Designing a minibinder against a Sulfolobaceae 5'-deoxynucleotidase

A tryptophan on one helix is the landmark of this site on a 5'-deoxynucleotidase from Sulfolobaceae. Near it lie leucines, alanines and several charged side chains. The binder is a helical protein of 74 residues.

Target sequence: MKLERLLEGAKNLVRTGWMQNGIPSAMGETVASHSFEASILAYVLATELKRKGIEINPEHSALIALFHDAGETLLGDLPKWATSRINKRDAEVEAFDELGIGKELFLELKDLNTNEAKVAKLSDRLSTYLQGLRYKRIGFNVDEIISSYAEEIDKLLSIEPLNQIRELVTRIMNSLNKLNPK

Starting binder: GDLDLSNLSADDLSFVKDAIKLFKLLNDPNATDKEIVRQIFKLRDKAEASGSSLQDKMMSVLGNEVFEKYFASQ

Predicted structure:
Amino acid sequence: MKLERLLEGAKNLVRTGWMQNGIPSAMGETVASHSFEASILAYVLATELKRKGIEINPEHSALIALFHDAGETLLGDLPKWATSRINKRDAEVEAFDELGIGKELFLELKDLNTNEAKVAKLSDRLSTYLQGLRYKRIGFNVDEIISSYAEEIDKLLSIEPLNQIRELVTRIMNSLNKLNPK
Amino acid sequence: GDLDLSNLSADDLSFVKDAIKLFKLLNDPNATDKEIVRQIFKLRDKAEASGSSLQDKMMSVLGNEVFEKYFASQ
């Protein structure tokens, strides 16, 4: 198990999606920051579904979200010439094998068959949407990313059981949006 | 060929041998993604042990011309 690589990598590695969209690395959200937020969101959203009578384990959903990007600690600093020749899912699976932790949680998320995985995926997308709003508030041009994630969130909110927390998710999205310049 | 090994340390020579293996894997239609990814991780671990990123170590040990010809242009 490469625990030190996971912990140091997550705390220092900027998510590649932000750098590919013009966010300087010094301003980039780390894997750890994203994973913390996604995990908290998964716990909150799964708890609300459980209160509505849905069979779901909020702790498990939070754990799926916490580990979902751990493979990036082995992949996220690799140059394009190394990764362009390999399938992304196969590389992620091998990264989790090399880490020695979180592989089954990652596969559960990608299979998307459990209520916990569905909430974790929604929480991941919601975390990225919220981060886009934070970047917009400080002046970055990220409207295309924000709109793309809002569309994906709306699509996820049309699927059972996620449709039952649309109002909560919309409130979360709108509460941070009030802080952005109009 | 293009690669000059004459002034490499033992550690750098070991790195070059592993880089050649990666090149062969990247050009082998029968190589699995698992084999390729494991070889990339091996090279990166060696580069980091010497205080370099994978890319910087490749360029420094192979030379920019060889690196561009055999890795970056593919």

Every structure here, and every gain, loss or lack of change, is a computational estimate rather than a measurement. Each variant is compared with the incumbent, the best design so far. Substitutions are always in the binder, and the residues they contact belong to the target.

1. Problem: What does Glu48Asp, in helix 2, do?

Solution: Predicted binding is unchanged. The shorter acid keeps the salt bridge to target Arg5 and no longer lies close to the like charge of Asp77. Either acid appears to serve, and the starting design stays.

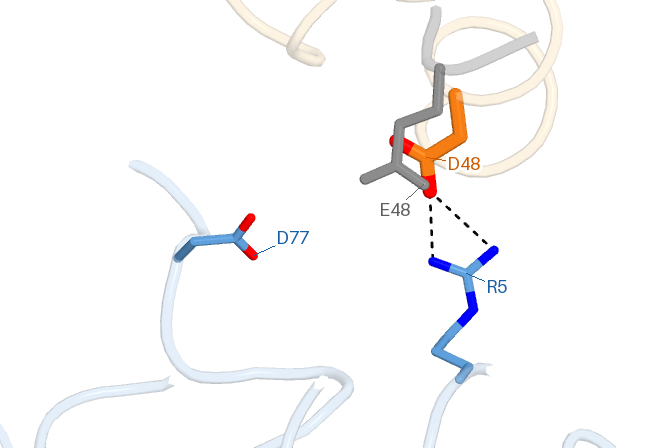
Glu48Asp near target Arg5 and Asp77, with the old side chain gray, the new one orange and target residues blue. These views use one predicted model apiece and draw its polar contacts as dashes; some don't hold up in repeat predictions, and the text doesn't count them.

2. Problem: How does Gln55Thr, in helix 3, fare?

Solution: It is predicted to be advantageous and becomes the incumbent. Both residues hydrogen-bond to target Trp81, so the contacts do not explain the gain. Threonine may make the bond with less flexibility to lose.

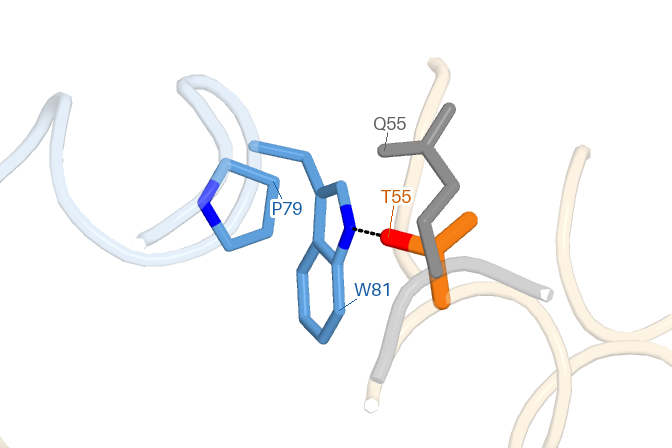
Gln55Thr with target Pro79 and Trp81.

3. Problem: What follows from Met58Gln/Phe71Leu, in helices 3 and 4?

Solution: Predicted binding is greatly reduced, with no reliable bound arrangement. Both original side chains pack against target Trp81. A polar amide and a smaller aliphatic group probably cover its ring less well, though their effects cannot be separated.

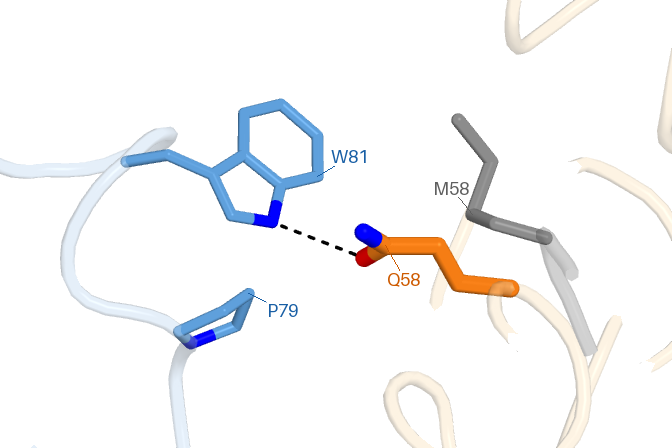
Met58Gln with target Pro79 and Trp81.

4. Problem: What is the effect of Leu22Ser/Leu25Gln, in helix 1?

Solution: The pair is predicted to be severely damaging, and the binder's placement becomes uncertain. In the incumbent, Leu22 rests against target Trp81 and the backbone of Leu25 hydrogen-bonds to Arg85. Polar replacements may weaken both the interface and the binder's own packing.

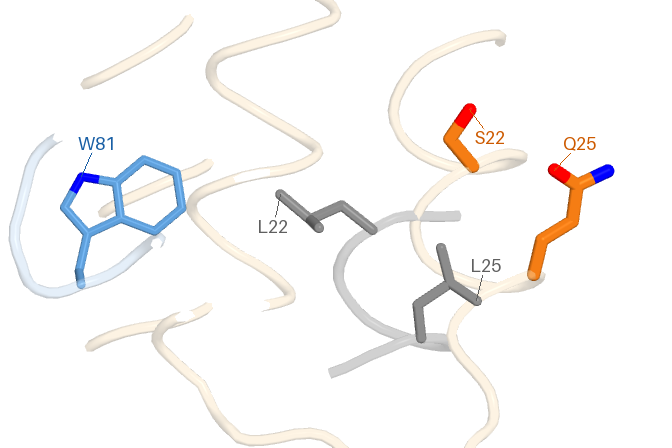
Leu22Ser/Leu25Gln laid onto the earlier design's pose, with target Trp81.

5. Problem: What about Leu22Arg alone?

Solution: Predicted binding is again sharply reduced, and no convincing complex forms. Here the loss belongs to one position. Arginine can stack on aromatic rings, but this spot beside target Trp81 seems to need a nonpolar side chain.

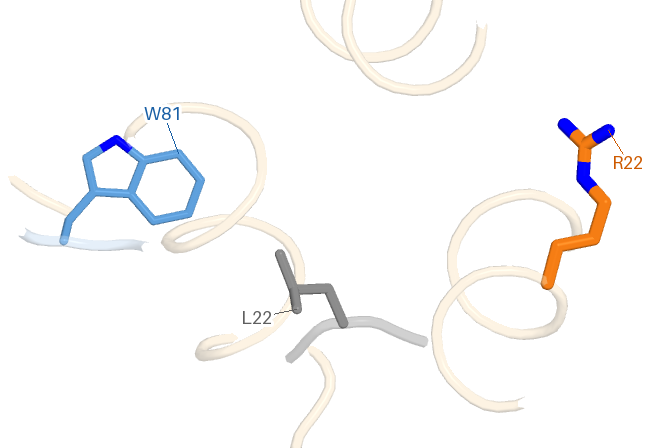
Leu22Arg laid onto the earlier design's pose, with target Trp81.

6. Problem: How does Pro29Glu/Arg44Met/Glu48Gln/Leu54Gln compare?

Solution: It is predicted to be highly damaging, leaving the docking unresolved. Neutral replacements cannot form the salt bridges from Arg44 to target Asp77 and from Glu48 to target Arg5. Leu54, against Trp81, turns polar, while the loop residue Pro29 only grazes Arg85 in the incumbent. No single cause is isolated.

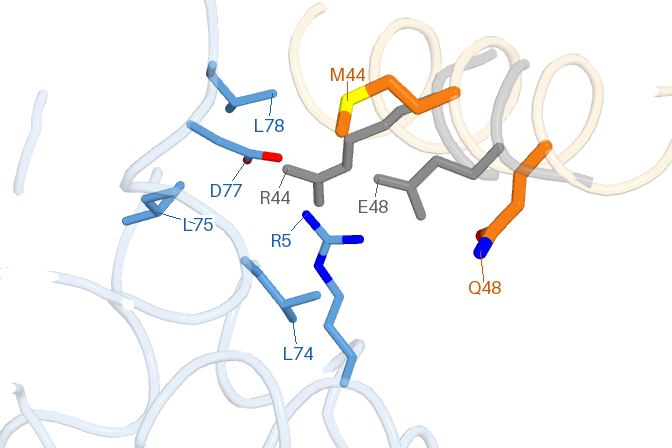
Arg44Met/Glu48Gln laid onto the earlier design's pose, with target Arg5, Leu74, Asp77 and Leu78.

7. Problem: What comes of Leu26Tyr/Asn27Asp/Phe41His/Met58Tyr?

Solution: Predicted binding is much reduced, with no dependable pose. Phe41 normally lies against target Leu74, Leu75, Ala95 and Glu98, a largely nonpolar patch that may suit histidine poorly. Tyrosine at 58 could crowd Trp81, and the two substitutions beside Arg85 may also contribute.

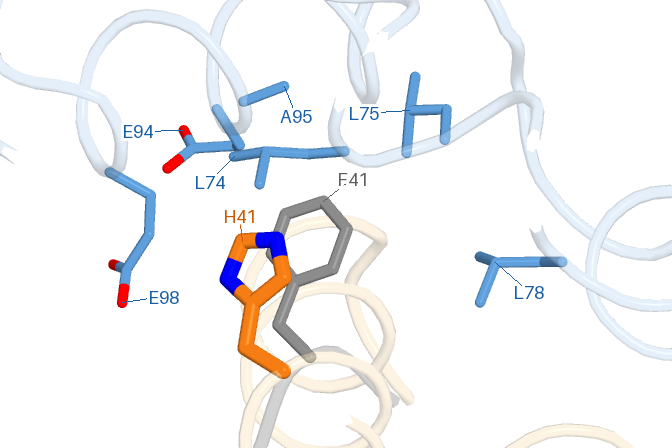
Phe41His with target Leu74, Leu75, Ala95 and Glu98.

8. Problem: What does Arg38Asn/Met58Val do?

Solution: A large reduction in binding is predicted, and the binder cannot be placed reliably. Asparagine lacks the charge for Arg38's salt bridge to target Glu94. Valine is shorter than methionine and may not reach Trp81. Every variant altering Met58 has fared badly, though none alters it alone.

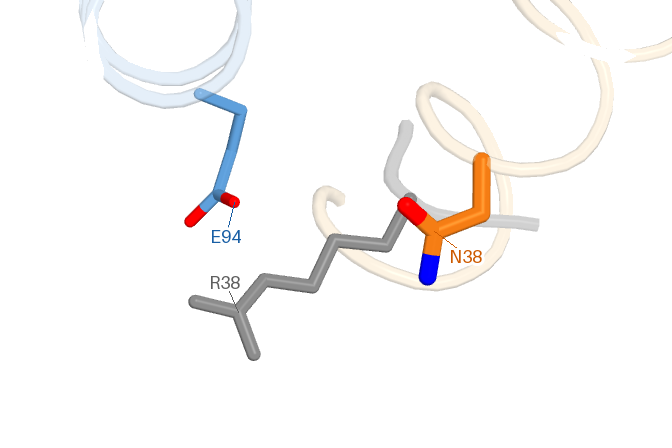
Arg38Asn with target Glu94.

9. Problem: How does Val37Phe, in helix 2, fare?

Solution: It is predicted to be damaging. The ring keeps valine's contacts with target Ile86, Ala91 and Glu94 and adds Leu75. However, binder Phe41 loses Leu75, Arg38 loses its Glu94 salt bridge, and Asp33 loses its hydrogen bond to the Asn87 backbone. The rigid ring seems to displace its neighbors.

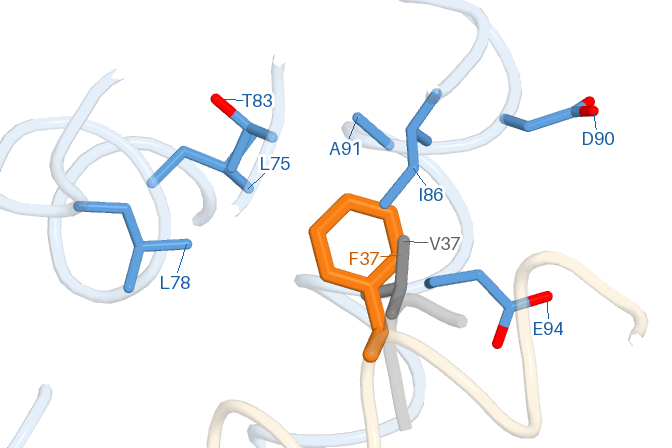
Val37Phe with target Leu75, Ile86, Ala91 and Glu94.

10. Problem: What follows from Leu22Ile/Leu25Met/Val37Glu/Ala72Arg?

Solution: Predicted binding is heavily reduced, and no trustworthy complex emerges. Glutamate at 37 would bring a negative charge against nonpolar target Ile86 and Ala91 and acidic Glu94. That is a plausible cause, but positions 22 and 72 by Trp81, and 25 by Arg85, change too.

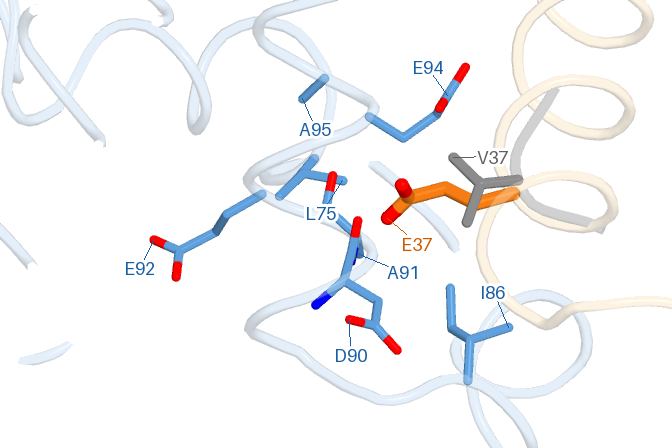
Val37Glu laid onto the earlier design's pose, with target Ile86, Asp90, Ala91 and Glu94.

11. Problem: What is the effect of Lys34Arg/Phe67Met, in helices 2 and 4?

Solution: Predicted binding is reduced. Arg34 keeps lysine's packing on target Glu94 and adds salt bridges to Glu94 and Asp97, although it nears the like charge of Lys103. Met67 still touches Trp81, but binder Leu22 no longer does. Looser packing around the tryptophan may outweigh the new ion pairs.

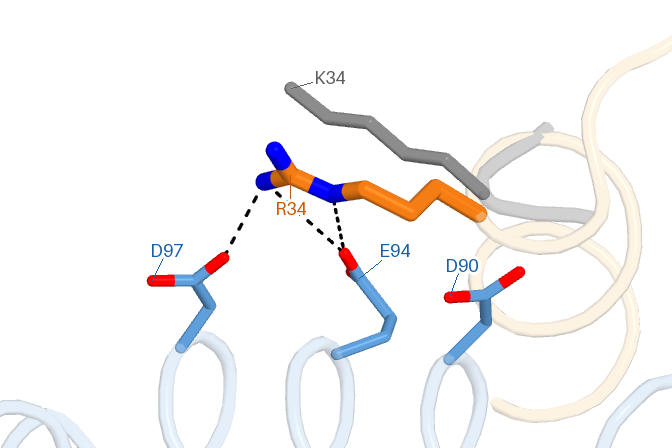
Lys34Arg with target Asp90, Glu94 and Asp97.

12. Problem: What does Leu25Phe, in helix 1, do?

Solution: It is predicted to be tolerated, and the incumbent stays. The backbone hydrogen bond to target Arg85 disappears, as does binder Ile36's packing on that residue. Phenylalanine makes no lasting target contact, so those interactions appear dispensable here.

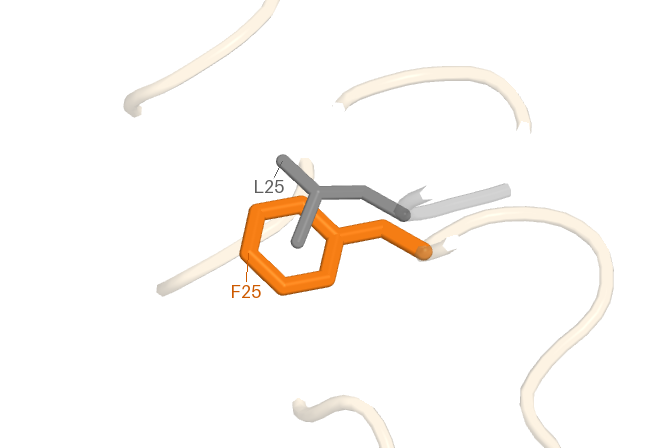
Leu25Phe, with no target residue close enough to be drawn.

13. Problem: How does Leu26Phe/Lys34Arg/Val37Met/Arg44Lys compare?

Solution: Predicted binding is improved, and all four substitutions are carried forward. Phe26 retains the backbone bond to target Arg85 and adds packing on Trp81 and Ala82. Arg34 forms salt bridges with Glu94 and Asp97. Met37 keeps valine's partners, perhaps fitting more flexibly than phenylalanine. Lys44 holds the Asp77 salt bridge and Leu78 contact but gives up Leu74 and its packing on Arg5, while binder Phe41 loses Leu75. The credit belongs to the set.

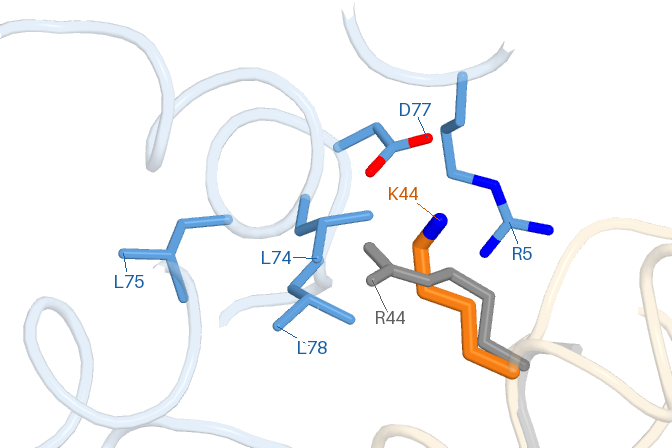
Arg44Lys with target Arg5, Leu74, Asp77 and Leu78.

14. Problem: What comes of Phe41Met/Phe67Ile?

Solution: The pair is predicted to be very damaging. Met41 keeps target Leu74 and Glu98 but loses Glu94 and Ala95. Ile67 has no steady hold on Trp81, which binder Phe26 also leaves, and Met37 shifts from Ala91 to Ala95. The broad aromatic rings probably fill these spaces better.

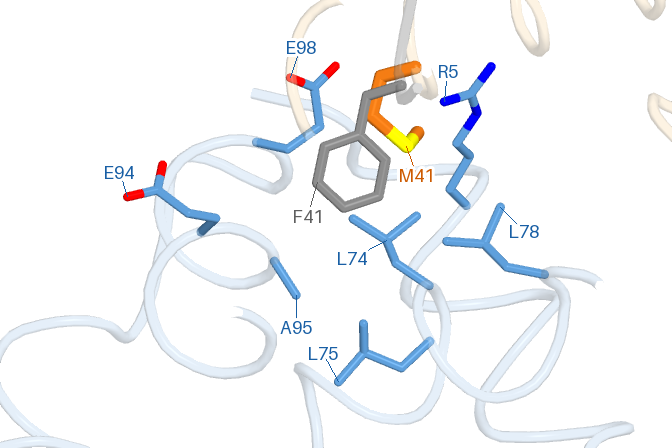
Phe41Met with target Leu74, Glu94, Ala95 and Glu98.

15. Problem: What about Phe26Gln/Met37Ser/Ile40Phe/Phe67Glu?

Solution: Predicted binding is drastically reduced, with no clear docking position. Polar or charged groups replace Phe26 and Phe67 at target Trp81, and Met37 at Ile86 and Ala91. Ile40, against Leu78 and Ala82, grows bulkier. Lost hydrophobic packing and crowding could both contribute.

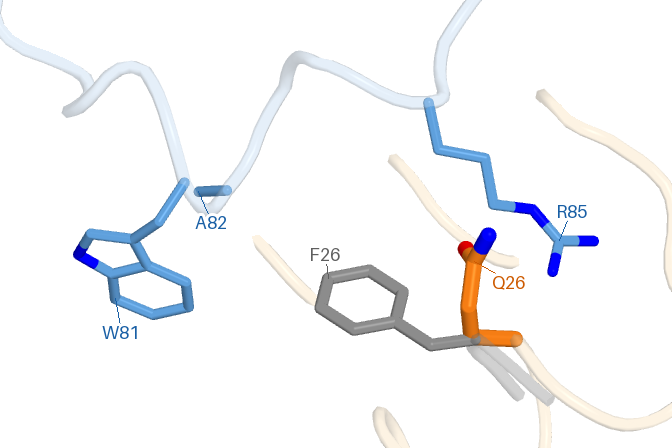
Phe26Gln laid onto the earlier design's pose, with target Trp81, Ala82 and Arg85.

16. Problem: How does Lys44Pro/Ala72Ile fare?

Solution: It is predicted to be strongly damaging, and the modelled complex is unreliable. Proline cannot replace lysine's salt bridge to target Asp77 and is likely to distort helix 2. Ala72 only brushes Trp81, so proline is the likelier cause, though it is not tested alone.

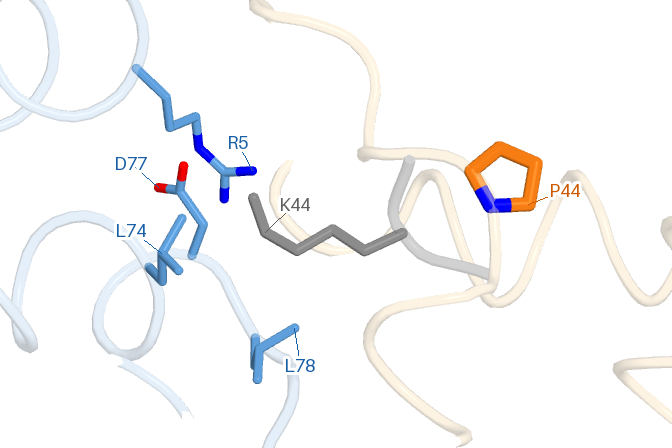
Lys44Pro with target Arg5, Leu74, Asp77 and Leu78.

17. Problem: What is the effect of Lys21Glu/Glu48Asp?

Solution: The pair is predicted to be advantageous and joins the incumbent. Neither residue at 21, in helix 1, contacts the target steadily. Asp48 keeps the salt bridge to target Arg5 and remains near Asp77. Binder Phe41 trades Glu94 for Leu78, and Lys44 now packs against Asp77. Glu48Asp alone was neutral in an earlier background, and the source of this gain is unclear.

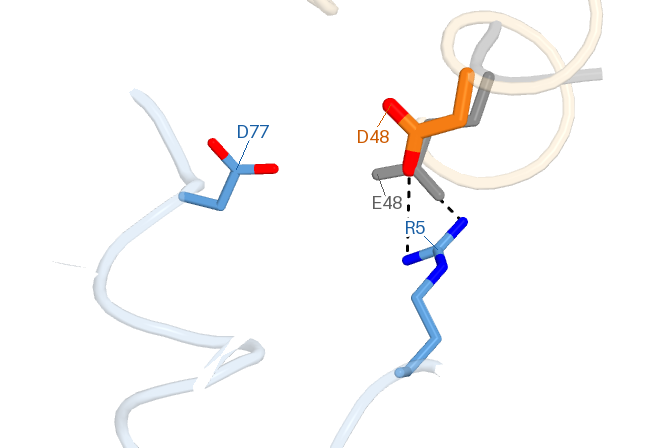
Glu48Asp with target Arg5 and Asp77.

18. Problem: What follows from Phe26Gln/Arg34Lys/Thr55Gln/Ala72Leu?

Solution: Predicted binding is reduced. Gln26 keeps the backbone bond to target Arg85 but swaps packing there for a hydrogen bond to the Ala82 backbone. Lys34 loses the Asp97 salt bridge. Gln55 still bonds to Trp81 but reverses an earlier gain. Leu72 packs on Trp81 while binder Leu22 lets go, and Phe41 moves from Leu78 back to Glu94. The new contacts apparently fail to repay the losses.

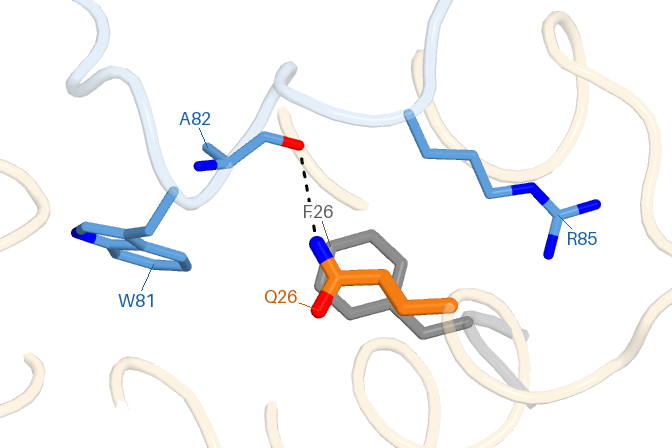
Phe26Gln with target Trp81, Ala82 and Arg85.

The best design overall is variant 17, which carries Lys21Glu/Leu26Phe/Lys34Arg/Val37Met/Arg44Lys/Glu48Asp/Gln55Thr. Its predicted binding is greatly improved over the start, and its interface is modelled with confidence.

Final binder: GDLDLSNLSADDLSFVKDAIELFKLFNDPNATDREIMRQIFKLKDKADASGSSLTDKMMSVLGNEVFEKYFASQ

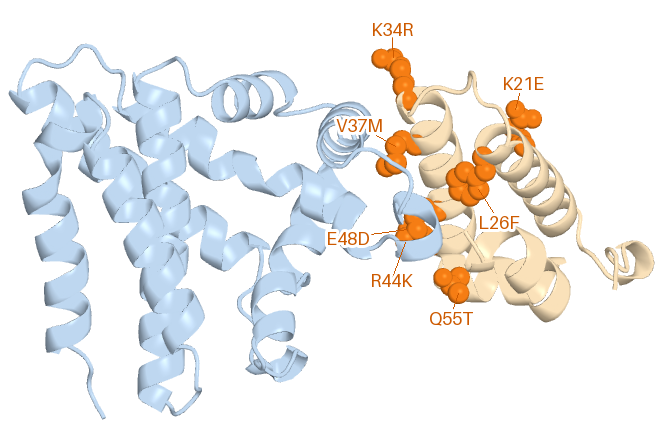
The final complex, with the target pale blue, the binder pale orange and side chains that differ from the start as orange spheres.

The predictions favor a nonpolar enclosure for target Trp81, built from binder Leu22, Leu54, Met58, Phe67 and Phe71, with Thr55 supplying a hydrogen bond. Beside it, Phe26 meets target Arg85. Along helix 2 they favor hydrophobic Ile36, Met37 and Ile40 and aromatic Phe41, covering target Leu74, Leu78, Ala82, Ile86, Ala91 and Ala95.

Around this core, the favored design pairs opposite charges: binder Arg34 with target Asp97, Lys44 with Asp77, Asp45 with Lys2, and an acid at 48 with Arg5.

The clearest things to avoid are arginine at 22 and phenylalanine at 37, each predicted to be damaging alone. Combined substitutions also argue, less directly, against polar groups in the hydrophobic patches, loss of the rings at 41 and 67, replacement of Met58, and proline within helix 2.